User: How can a binder grip a helical surface where acidic side chains sit beside hydrophobic ones and arginines? The target is an MmcQ-like protein, and the binder is a 77-residue minibinder.

Target: MLTEERFCKLALGFPEAVQSGHFDVTDFRVRGKIFATLRPKDGRAVVKLSPDEQRLLMETAAGQFEPIPGSWGQRGWTRVVLDMADEASVRHAMAMGWRSVAPKTLLQAAP

Starting binder: MSEKELEEELRRRFERVARILIRMLRRNGAEEEAKELEKAVEEAKRTHSRKSRSGIRAMRRIFRAAPLLYLALRRAR

Modelled complex:
């Protein structure tokens, strides 16, 4: 199980990650691009992945990740099932998402 | 579930994860790593007829590590 508080702390631990939001949705961004979102009202935690990354995590961390319904899920947007998720798996997923949207100069400087 | 059924299920999951990881490696320009993994998978398929509980545990560990391996190789790019 992963709490919403812990989800936020994990997201903000990535280089230059910032929290922003509109209404009831919190976005985690790097240089303006979203890599994770959280909607506390619904308990909805989401990570932006590629379709291949989504499939990999669904196979290796069964029960912890599922696609968002519709075309967003087909493009790789992935719900984190917080009640079933372990922190290591979510950290891996967030790392994939962060690296997918971070600018190349930041990737080269990051550890 | 019988031991044979469990071994087959683990084998199928291992093969699915391997195919996904090979594709991801190729898309990220890691062709040599993809070929090496592909060769290792083919060898593992040929030896899976020899049952082993330690082999089952090893496959589970490798398959759990696949996201971390991908991230490590992607860093090198």
């Amino acid at each position: 199980m992963l709490t919403e508080e812990r989800f936020c702390k994990l997201a903000l631990g990535f280089p230059e990650a910032v929290q922003s939001g509109h209404f009831d949705v919190t976005d985690f961004r790097v240089r303006g691009k979203i890599f994770a979102t959280l909607r506390p009202k619904d308990g909805r935690a989401v990570v932006k992945l590629s379709p291949d990354e989504q499939r990999l995590l669904m196979e290796t961390a069964a029960g912890q990740f599922e696609p968002i319904p519709g075309s967003w899920g087909q493009r790789g947007w992935t719900r984190v099932v917080l009640d079933m998720a372990d922190e290591a798996s979510v950290r891996h997923a967030m790392a994939m998402g962060w690296r997918s949207v971070a600018p190349k100069t930041l990737l080269q400087a990051a550890p | 579930m019988s031991e044979k059924e469990l071994e087959e299920e683990l084998r199928r999951r291992f093969e699915r994860v391997a195919r996904i990881l090979i594709r991801m490696l190729r898309r990220n320009g890691a062709e040599e790593e993809a070929k090496e993994l592909e060769k290792a998978v083919e060898e593992a398929k040929r030896t899976h007829s020899r049952k082993s509980r330690s082999g089952i545990r090893a496959m589970r560990r490798i398959f759990r590590a696949a996201p971390l391996l991908y991230l490590a190789l992607r860093r090198a790019r």

Expert: It has to pair charges while covering nonpolar surface. The binder's first helix offers arginines to target D52 and E59 and covers target L56, while its third helix lies against target L57, T60, H92 and M96. All structures and binding effects here are computed, and only experiments could confirm them.

User: What do F63L and P67V do together?

Expert: They are expected to hurt. In the parent, meaning the best design so far, these third-helix residues meet at target T60, with F63 also against target E59 and P67 against target L57. The new design has no reliable placement, and neither substitution can be blamed alone.

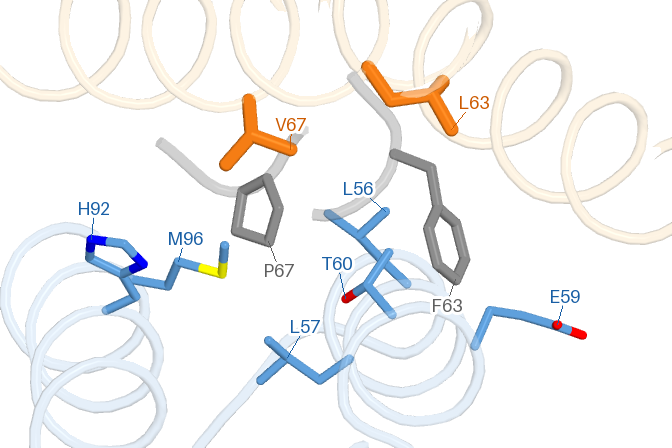
P67V and F63L near target L56, L57, E59, T60, H92 and M96, with old side chains gray, new ones orange and target residues blue. In every panel, a dashed line is a polar contact in that particular model; the description keeps to bonds found in a majority of the models.

User: What about M24V with R74D?

Expert: This pair is computed to be unfavorable. Binder M24 rests on target D52, E53 and L56, and R74 forms a salt bridge with target E53. The new contacts are uncertain, but valine may fall short, and aspartate may repel that glutamate.

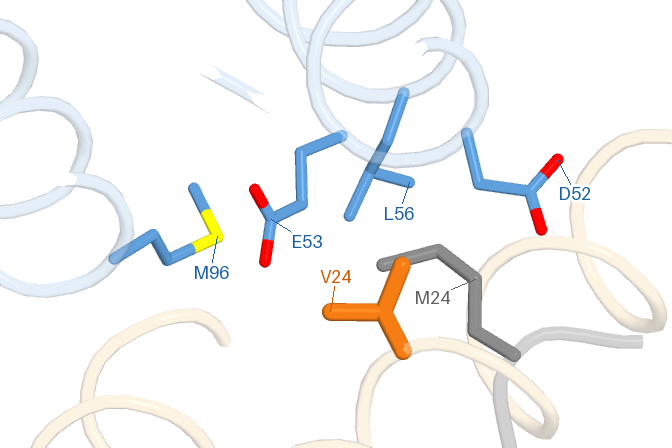
M24V beside target D52, E53, L56 and M96.

User: And F63K with L71A?

Expert: These are expected to hurt badly. Binder L71 covers target H92, A95 and M96, which alanine probably cannot do, while lysine puts a charge where F63 meets target E59 and T60. No dependable pose emerges to test either explanation.

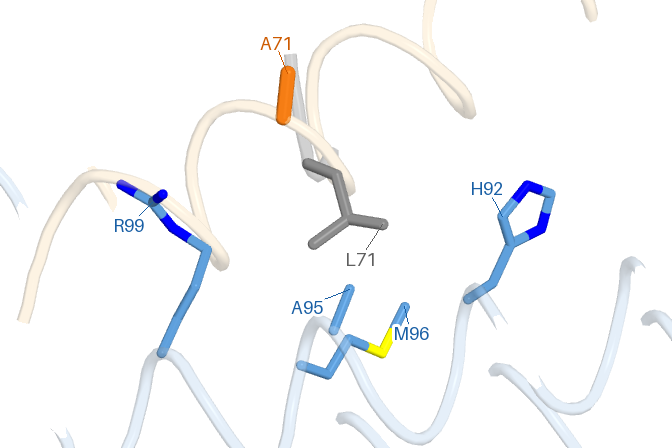
L71A laid onto the parent's pose, with target H92, A95, M96 and R99.

User: How does V17R fare?

Expert: It is computed to be strongly unfavorable. In the first helix, V17 fits against target E59 and T60. Arginine might seem a match for the glutamate, but its bulk probably disrupts that close fit.

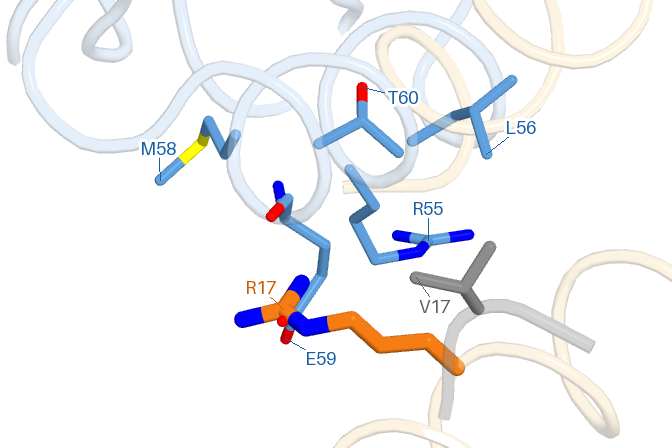
V17R laid onto the parent's pose, with target R55, L56, M58, E59 and T60.

User: What happens with R23Y?

Expert: The substitution is expected to hurt greatly. Binder R23, also in the first helix, bridges to target D52 while lying near target R55. Tyrosine removes the like-charge pairing but also gives up the salt bridge, which seems to matter more.

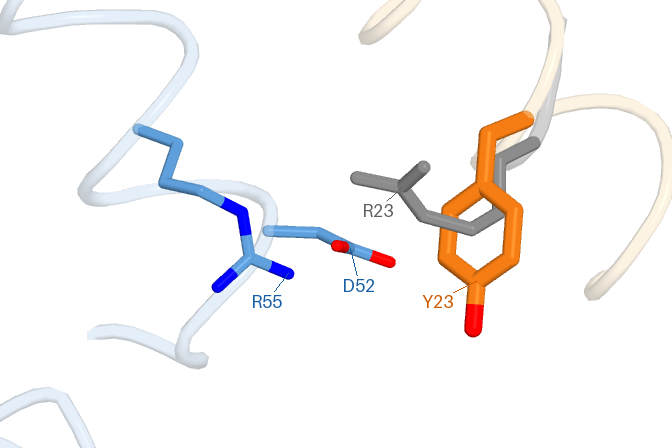
R23Y laid onto the parent's pose, with target D52 and R55.

User: And S49N?

Expert: It is computed to be about neutral, so the parent stays. Neither side chain at this second-helix position keeps contact with the target. Elsewhere, binder R75 no longer has its charge near target R99, with no evident benefit.

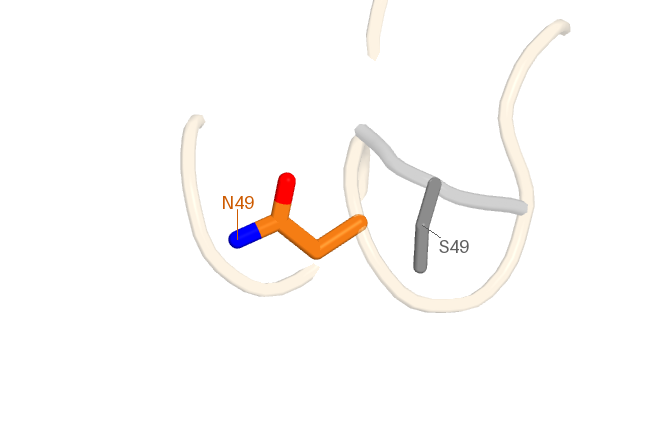
S49N, with no target residue close enough to draw.

User: What about R13V with R75L?

Expert: Together they are computed to be very unfavorable. R13 hydrogen-bonds to the backbone of target E59, and R75 to that of target P111 while leaning on target R99. Valine and leucine side chains cannot make such bonds, so either loss could contribute.

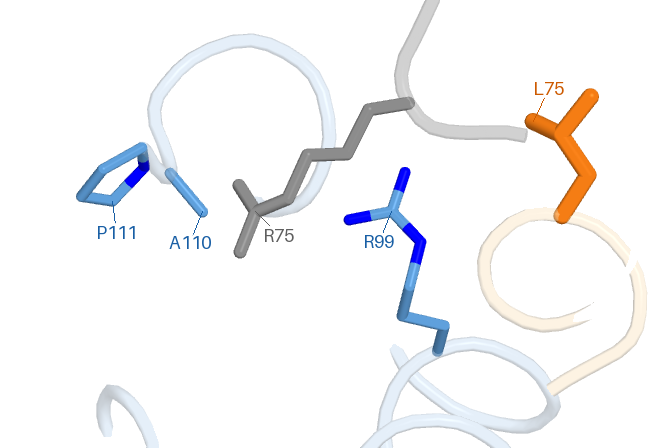
R75L laid onto the parent's pose, with target R99, A110 and P111.

User: What does R23K do?

Expert: It is expected to hurt. Lysine keeps the positive charge, yet the design has no trustworthy pose. Arginine's longer reach and broad guanidinium group may be what suit target D52.

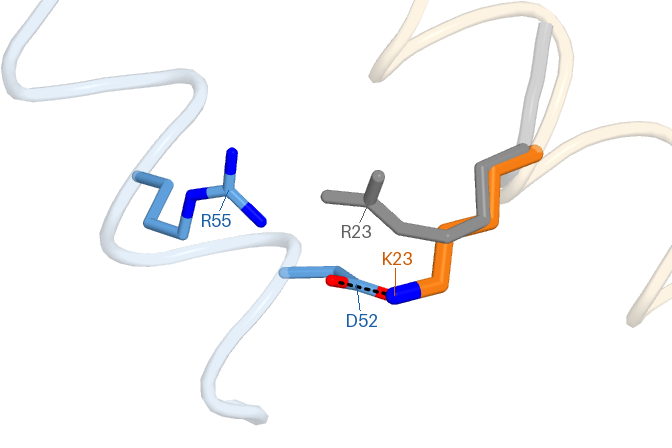
R23K beside target D52 and R55.

User: And R16N with R23H?

Expert: A strongly unfavorable effect is computed. In the parent, R16 pairs with target E59 and R23 with target D52. Asparagine and histidine are shorter and largely uncharged, so the first helix probably loses those salt bridges.

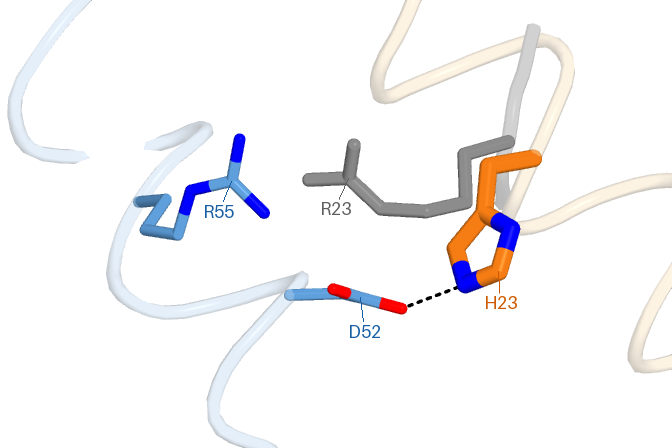
R23H beside target D52 and R55.

User: How about R74L?

Expert: This is expected to help, and the design becomes the parent. In the third helix, R74 bridges to target E53 but sits near positive target R99, whereas leucine only grazes R99. Relief of repulsion may outweigh the lost bridge. Aspartate also removes the positive charge, but it brings a negative one near target E53 and appears only alongside M24V.

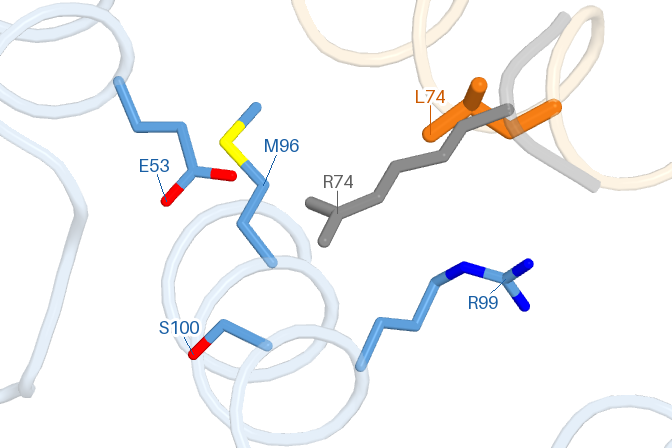
R74L beside target E53, M96, R99 and S100.

User: What does I20R do to this parent?

Expert: It is expected to hurt severely. Binder I20 lies against target D52, R55 and L56. Arginine would replace compact nonpolar packing with a charge beside target R55, a plausible cause, although its actual placement is unresolved.

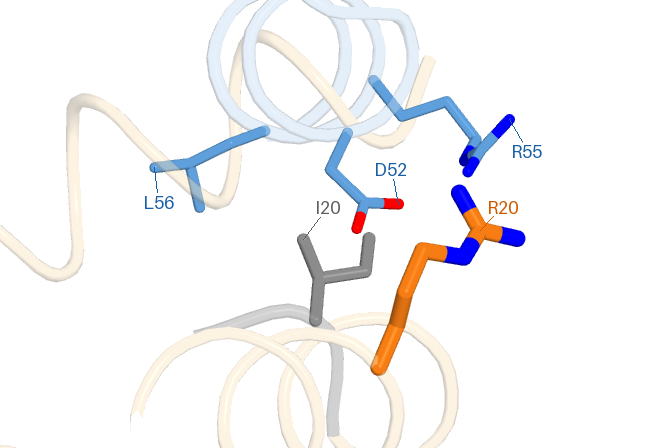
I20R laid onto the parent's pose, with target D52, R55 and L56.

User: And M24Q?

Expert: That is computed to be highly unfavorable. Glutamine is close to methionine in length, but its amide probably makes a poorer cover for target L56 and the carbon portions of target D52 and E53. This first-helix position appears to need more than reach.

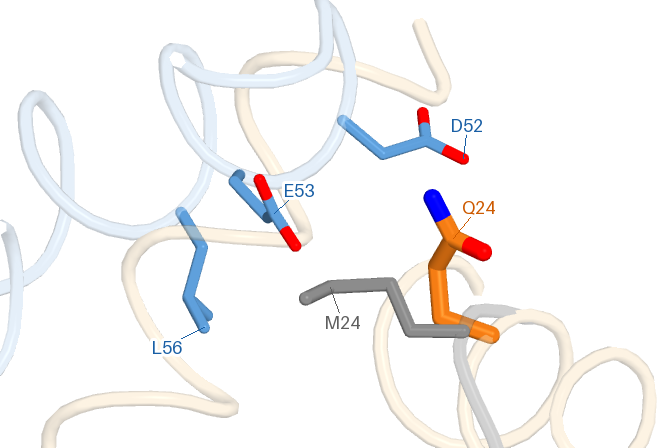
M24Q laid onto the parent's pose, with target D52, E53 and L56.

User: What about R13Q with F63V?

Expert: They are expected to help greatly, and both carry forward. Q13 keeps the hydrogen bond to the backbone of target E59, dropping the salt bridge R13 also makes in this parent. V63 merely brushes target T60, where phenylalanine packs against it, and binder L74 now settles on target R99. A smaller residue at 63 may let the helix seat differently, but the earlier design containing F63L is unfavorable, and neither substitution is isolated.

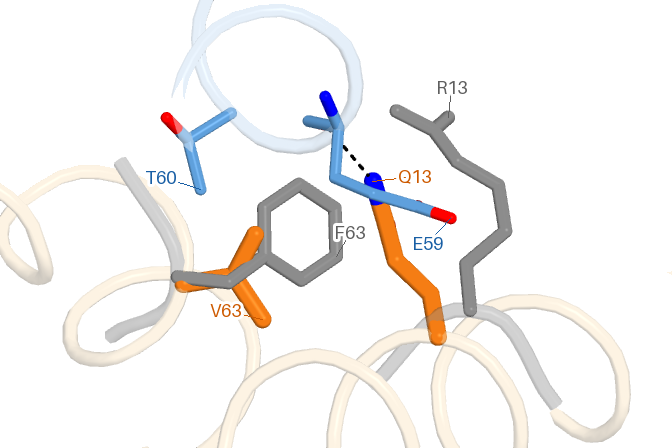
R13Q and F63V beside target E59 and T60.

User: How do R16H and R23Y fare?

Expert: The combination is computed to be very unfavorable. R16 both packs and pairs with target E59, while R23 pairs with target D52. Both salt bridges are presumably lost. Since R23Y alone is very costly in the starting binder, histidine's share is unclear.

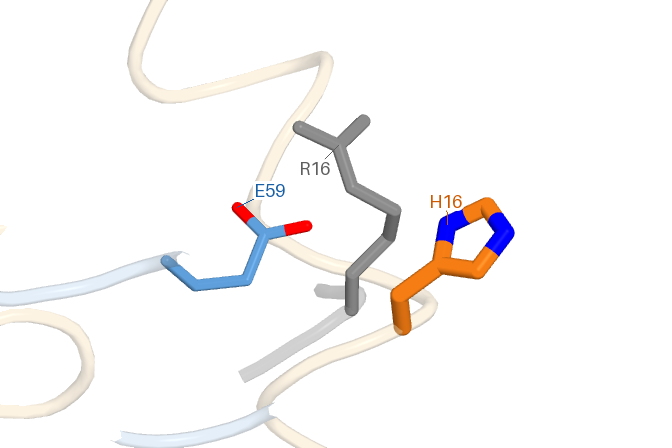
R16H laid onto the parent's pose, with target E59.

User: And R16Q with V17I?

Expert: These are expected to hurt a great deal. Glutamine cannot preserve the salt bridge to target E59, and isoleucine may crowd the spot valine fills against target E59 and T60. Without a credible pose, either remains possible.

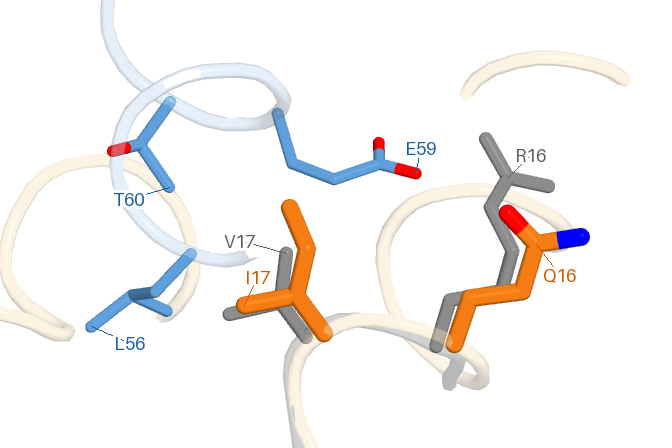
V17I and R16Q laid onto the parent's pose, with target L56, E59 and T60.

User: What about E33Q with L68A?

Expert: The pair is computed to be favorable, and both are kept. Position 33, in the binder's second helix, has no lasting target contact before or after, and either residue at 68 only skims target H92. Binder R75 gains packing on target P111, but L74 loses its packing on target R99, and binder R77 brings a like charge near that arginine. These contacts do not clearly explain the gain.

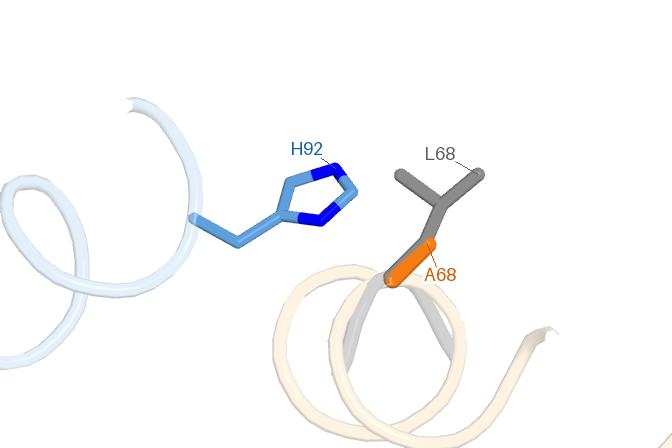
L68A beside target H92.

User: Which design is best overall?

Expert: The one carrying R13Q, E33Q, F63V, L68A and R74L. It has a confidently modelled interface and is computed to be far more favorable than the start.

Final binder: MSEKELEEELRRQFERVARILIRMLRRNGAEEQAKELEKAVEEAKRTHSRKSRSGIRAMRRIVRAAPALYLALLRAR

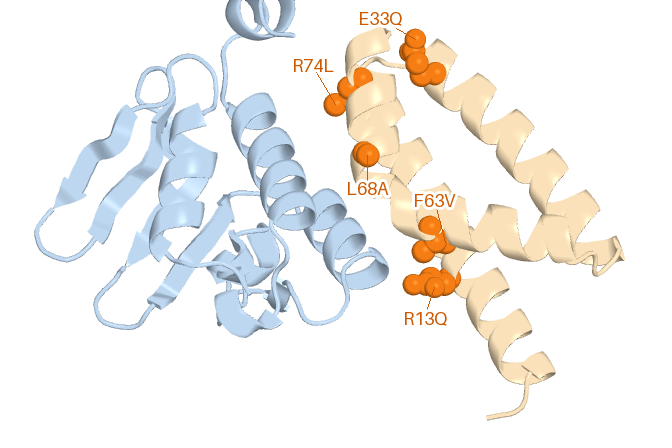
The final complex, with the target pale blue, the binder pale orange and side chains that differ from the start as orange spheres.

User: What does this target want from a binder?

Expert: The predictions favor a first helix with R16 facing target E59, and R23 and the untested R27 facing target D52. Alongside them, nonpolar V17, I20, L21 and M24 cover the target helix from D52 to T60, and position 13 donates a hydrogen bond to the target backbone, for which glutamine suffices.

On the third helix, they favor P67, Y70 and L71 over the patch around target L57, H92 and M96, R75 against target P111, and leucine over arginine at 74, near target R99. Smaller nonpolar residues fit at 63 and 68, though that evidence comes from paired substitutions. The predictions argue against arginine at 17 or 20, glutamine at 24 and replacing R23, even with lysine. Less directly, they also discourage replacing R16 or shrinking L71.